# Designing a minibinder against a YhcG N-terminal domain-containing protein

The target was a YhcG N-terminal domain-containing protein from unclassified Deltaproteobacteria.

Target sequence: MSDLATSPDYRAFLAELKARVRHAQLRAALSVNQEMILLYWSIGQDIRAQQAALGWGSKVIPLLAQYLRVAFPDMRGFSERNLRFMRQFAEVWPDPAIVKQLVSQLRLWG

Starting binder: MTEEEKKEALKKYVEVLFGILANLLKDQFHDLLEDNGDNTKIFREEFEKYLKQLKKIIKKVVKENKDSFLKWLEKEEAQ

All structures and binding outcomes here are predictions from modelled interfaces, not measurements.

## The binder's two helices and the target's tryptophans

The first variant, N36Y, F47Y and Y50F, was predicted to be tolerated, without advantage over the starting design. On binder helix 2, F50 lay against target L30 and W109 as tyrosine had, suggesting that the hydroxyl was dispensable here. Binder Y36 reached target Q25, while position 47 still only grazed target L26.

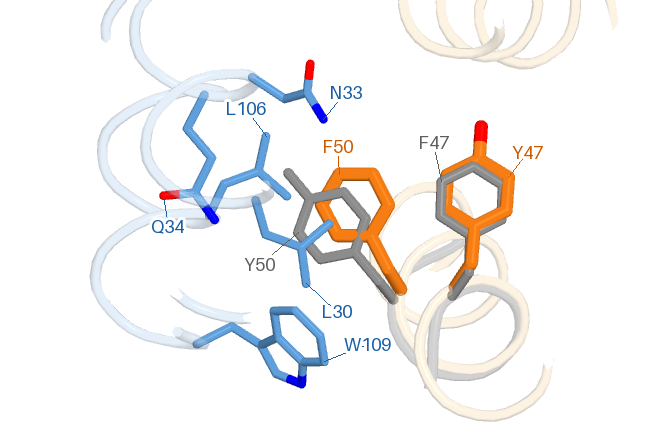
Y50F and F47Y near target L30 and W109, with old side chains gray, new ones orange and target residues blue. Only one of the repeated predictions is pictured each time, with dashes for its possible hydrogen bonds; a bond that most other predictions lack is treated as absent in the text.

Q53R and I57K, again made in the starting design, were predicted to destabilize the complex. Binder R53 stayed against target W109, but K57 kept target L106 while losing Q105, and binder K60 lost its hydrogen bond to that glutamine. A charged lysine may be a poor substitute for a branched hydrocarbon at this site.

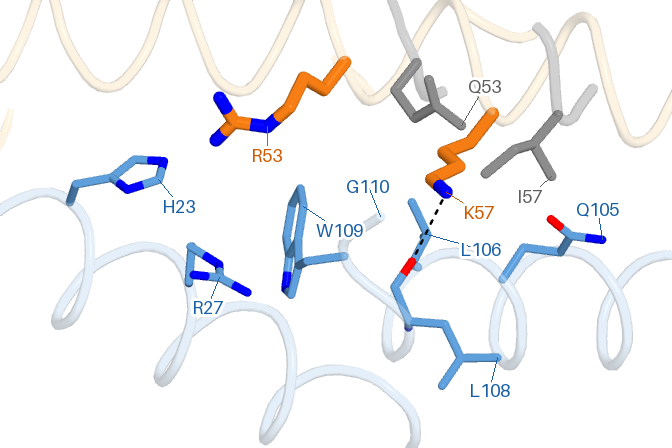
I57K and Q53R beside target Q105, L106 and W109.

With V16L, L17H and I42F, the modelled interface held steady. Binder H17 traded contact with target F89 for V92 and hydrogen-bonded to target W93, perhaps offsetting lost hydrophobic packing. Binder F42 exchanged target A19 for R22 while keeping H23, and position 16 remained peripheral.

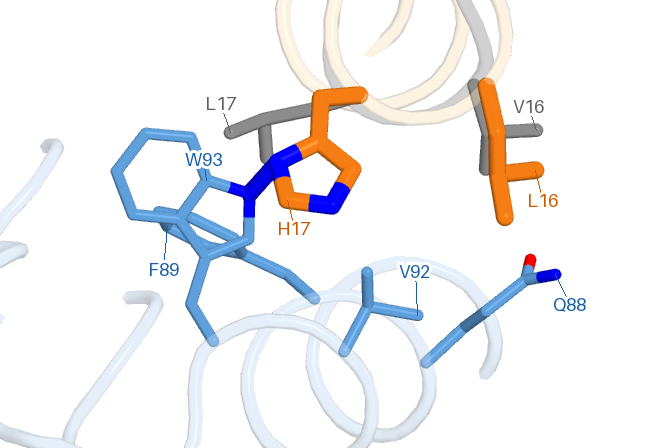
L17H and V16L with target Q88, F89, V92 and W93.

## The polar patch around target N82

L25Q and D27N were predicted to be tolerated. Binder Q25 met target N33 as leucine had, and N27 preserved the hydrogen bond to target N82, although with less packing. That bond apparently did not require a negative charge.

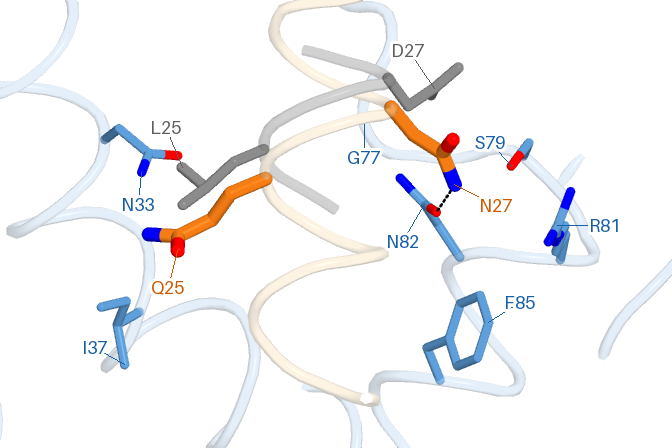
D27N and L25Q near target N33, I37 and N82.

Combining D27E with D31N also left predicted binding about the same. The longer E27 replaced the hydrogen bond to target N82 with bonds to target S79 and the backbone of G77 through S79. Neutral N31 gave up the binder's salt bridge to target R76, so gain and loss may have cancelled. The starting design remained the best design so far.

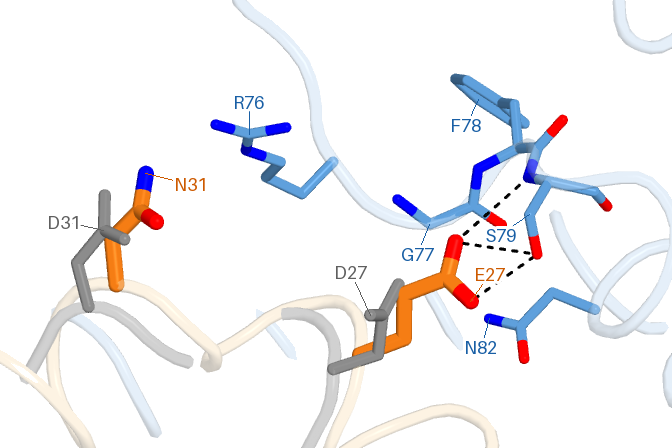
D27E and D31N beside target R76, G77, F78, S79 and N82.

## The hydrophobic face of binder helix 2

Y50I, I58R and S68N were predicted to be severely damaging. The binder could not be placed reliably, leaving its new contacts unknown. Previously, binder Y50 had covered target L30 and W109, I58 had rested against target W93, and S68 had skimmed target I98. Removing an aromatic ring or burying a charge could each have contributed.

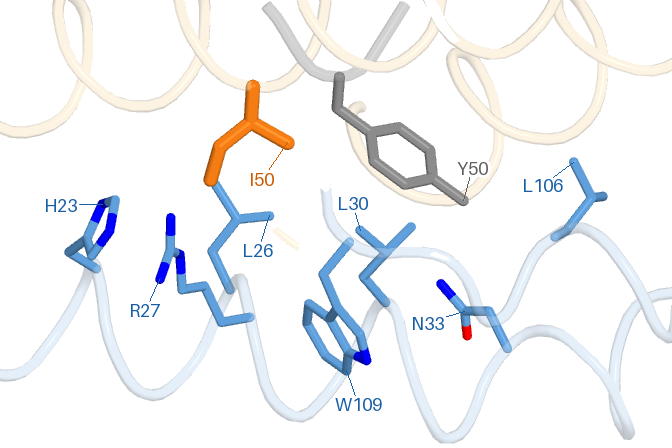
Y50I with target L30, N33, L106 and W109.

With Q53R, I57V and W72Q, the modelled interface improved. The smaller V57 retained target Q105 and L106 and added L102 and W109, while R53 kept its position's contact with target W109. Binder Q72 gave up tryptophan's packing against target E91 and V92, but stayed beside P94 and hydrogen-bonded to the V92 backbone.

Q53R had also appeared in the destabilizing variant with I57K, so the difference lay at position 57, position 72 or both. All three changes were carried forward into the best design so far.

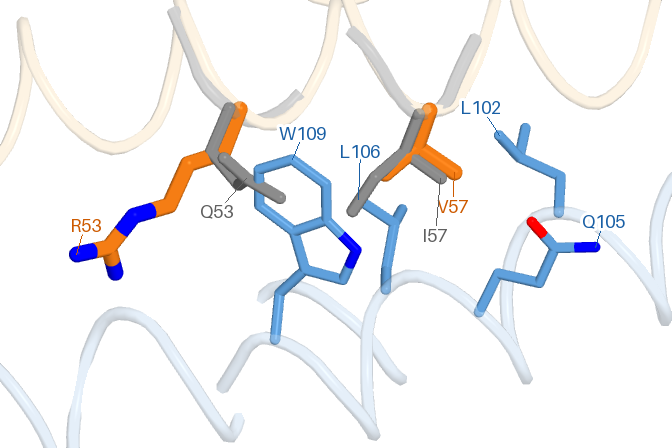
I57V and Q53R among target L102, Q105, L106 and W109.

## The target helix around N33

Adding L25F and Q28R was predicted to stabilize the complex further. Where leucine had touched only target N33, the broader F25 also reached I37 and Y40. Binder R28 surrendered glutamine's hydrogen bond to target Y40, instead lying along target V32 and M36 and bonding to N33 and the A29 backbone.

Arginine's hydrocarbon stem and polar tip plausibly suited this mixed surface, although neither change was tested alone. Both were retained in the new best design so far.

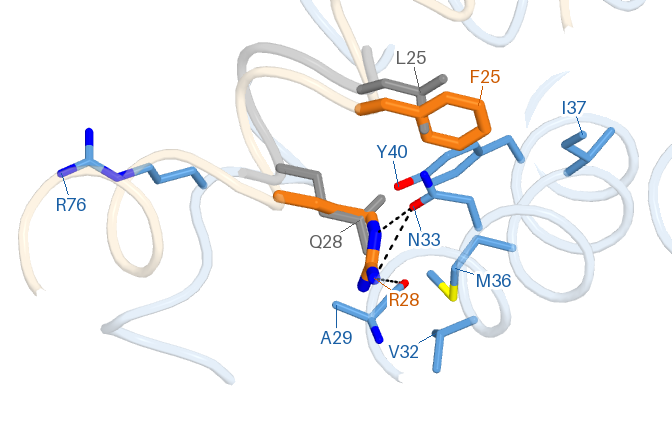
Q28R and L25F with target A29, V32, N33, M36, I37 and Y40.

## The surfaces around target R76, Q25 and W93

Against that design, H30Q with I58L was predicted to be damaging. Binder H30 had leaned on target R76, whereas Q30 found no lasting partner. L58 kept target W93 and added L102, but binder L17 and L21 lost target F89 and I37, respectively. A local gain may have been outweighed by losses along helix 1.

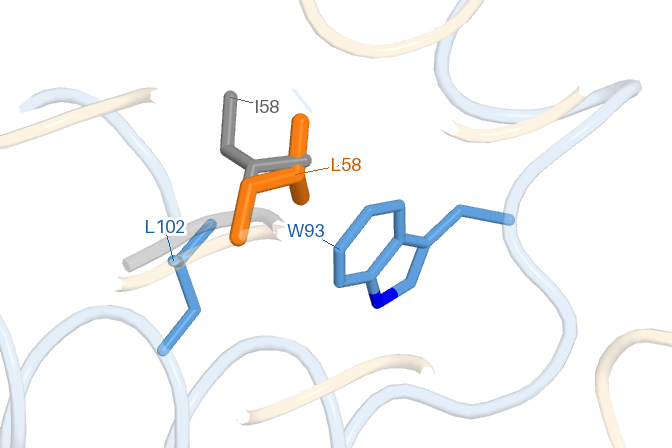
I58L beside target W93 and L102.

When N23H and N36Y were introduced instead, the modelled interface deteriorated sharply. Binder position 23 exchanged packing against target F85 for a hydrogen bond to N82, and position 36, formerly just brushing target R22, bonded to Q25. Meanwhile, binder F29 and H30 lost target A29 and R76. The new hydrogen bonds apparently did not repay the lost packing.

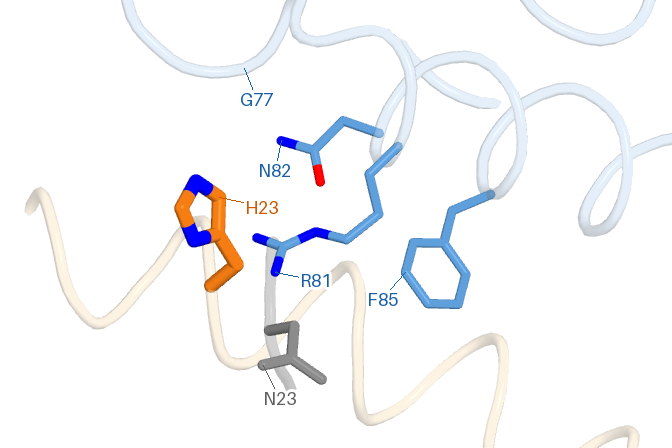
N23H near target R81, N82 and F85.

H30Q paired with F47Y was predicted to destabilize the complex greatly. Neither new side chain held a steady contact, whereas H30 had met target R76 and F47 target L30. Both H30Q variants thus lost the R76 contact and fared worse, suggesting, without isolating, a role for the histidine ring.

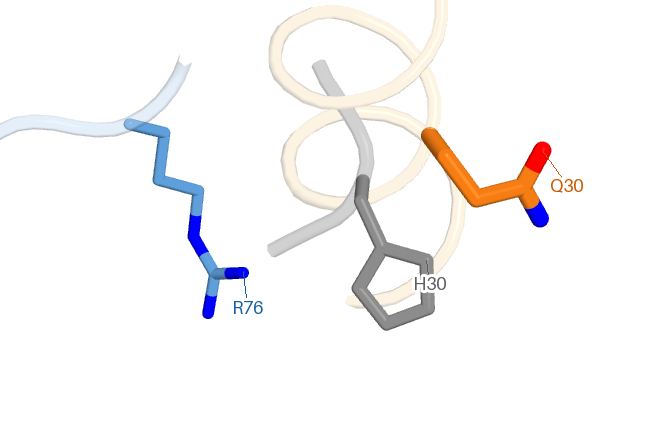
H30Q beside target R76.

The variant carrying Y13Q, N36Y and I58L was predicted to be strongly damaging. Binder Y13 had rested on target V92 and made a backbone hydrogen bond to W93; Q13 bonded only to the V92 backbone. Y36 scarcely reached the target. L58 again added target L102 while binder L21 lost target I37, hinting that it altered how the helices sat.

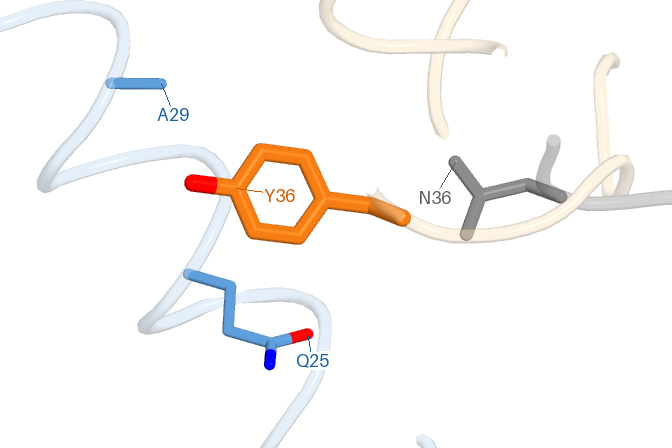
N36Y near target Q25 and A29, with the old binder laid onto the new pose.

With Y13Q and E77L, the modelled interface deteriorated relative to the best design so far. Q13 made only glancing contact with target V92 and W93, and binder Q72 and I58 lost interactions with those residues. Position 77 had no steady partner before or after, making loss of the tyrosine ring the likelier cause.

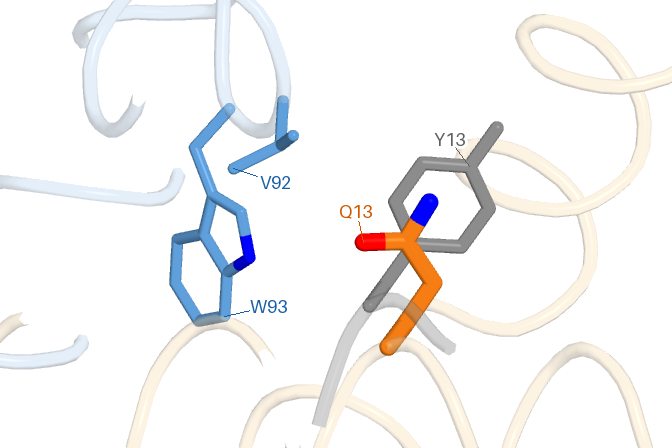
Y13Q beside target V92 and W93.

N36Y together with E64Q was predicted to be severely damaging. Binder Q64 preserved the hydrogen bond to target Q101. Y36 engaged target R22 and Q25, but binder Y13 lost its bond to target W93, and L21 and F29 lost target I37 and A29. N36Y had now accompanied three large setbacks despite being tolerated in the first variant, so any cost of its bulk probably depended on the surrounding sequence.

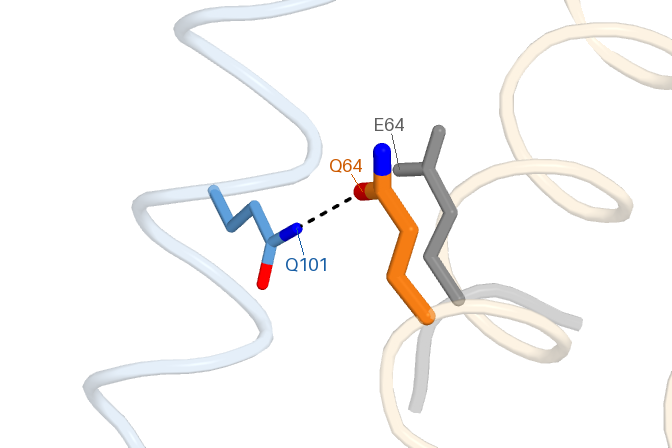
E64Q beside target Q101.

## Packing around target L26, L30 and Y40

F43I and Y50F were predicted to destabilize the complex. Binder I43 still met target L26, and F50 kept target L30 and N33 but lost W109. Because F50 had retained that tryptophan in the first variant, the missing hydroxyl alone did not explain the result; the smaller residue at 43 or the altered background may have mattered.

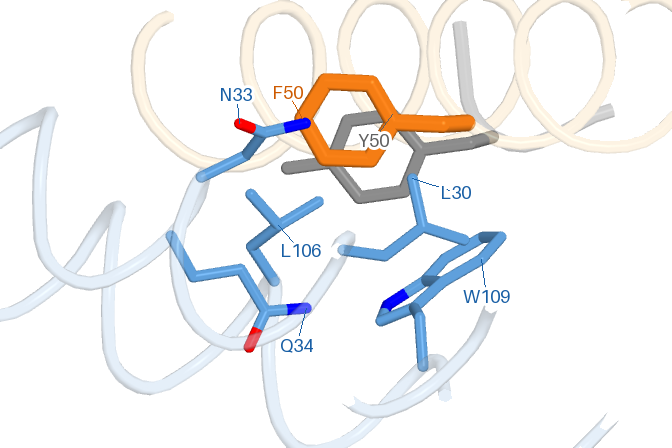
Y50F with target L30, N33 and W109.

L24T with E46D was predicted to be damaging. Binder L24 had spanned target Y40, N82 and M86, whereas the shorter, more polar threonine reached only Y40. Neighboring binder L21 and F25 also lost target F89 and Y40, suggesting looser packing. D46 kept target L26 and added a hydrogen bond to H23, apparently too little to compensate.

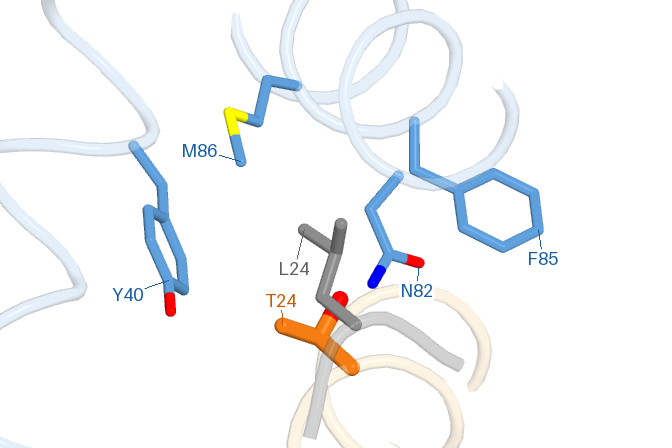
L24T among target Y40, N82, F85 and M86.

## The whole interface

The best design overall carried L25F, Q28R, Q53R, I57V and W72Q. Its interface was modelled with confidence, and its predicted binding was far better than that of the starting design.

Final binder: MTEEEKKEALKKYVEVLFGILANLFKDRFHDLLEDNGDNTKIFREEFEKYLKRLKKVIKKVVKENKDSFLKQLEKEEAQ

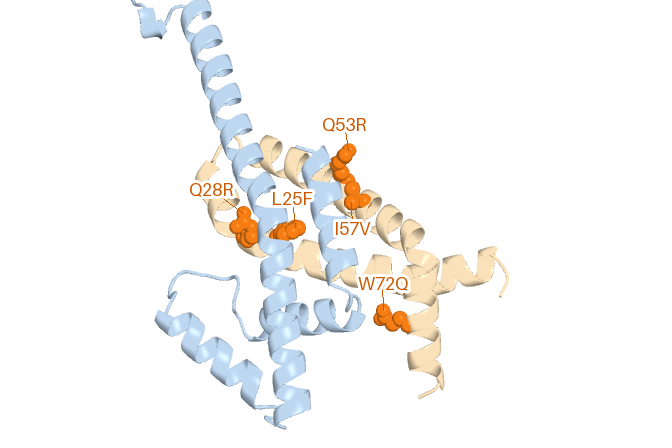
The final complex, with the target pale blue, the binder pale orange and side chains that differ from the start as orange spheres.

On binder helix 1, the predictions favored a hydrophobic face of L17, I20, L21, L24 and F25 against target I37, Y40, F85, M86, F89 and W93, with an aromatic Y13 beside target V92. Polar residues bordered it: R28 reaching target N33, a hydrogen-bonding residue at 27 near target N82, and H30 and D31 against target R76.

On helix 2, they favored an aromatic ring at 50 against target L30 and W109, and aliphatic residues at 54, 57, 58 and 61 along target W93, L102 and L106. Compact V57 was advantageous in combination with R53 and Q72.

The predictions disfavored variants that put positive charge at 57 or 58, shortened L24, or removed the rings at 13, 30, 43 or 50, as well as those adding Y36 or L58 to the improved binder. Each warning rests on combined changes, but together they suggest preserving existing packing before seeking extra hydrogen bonds.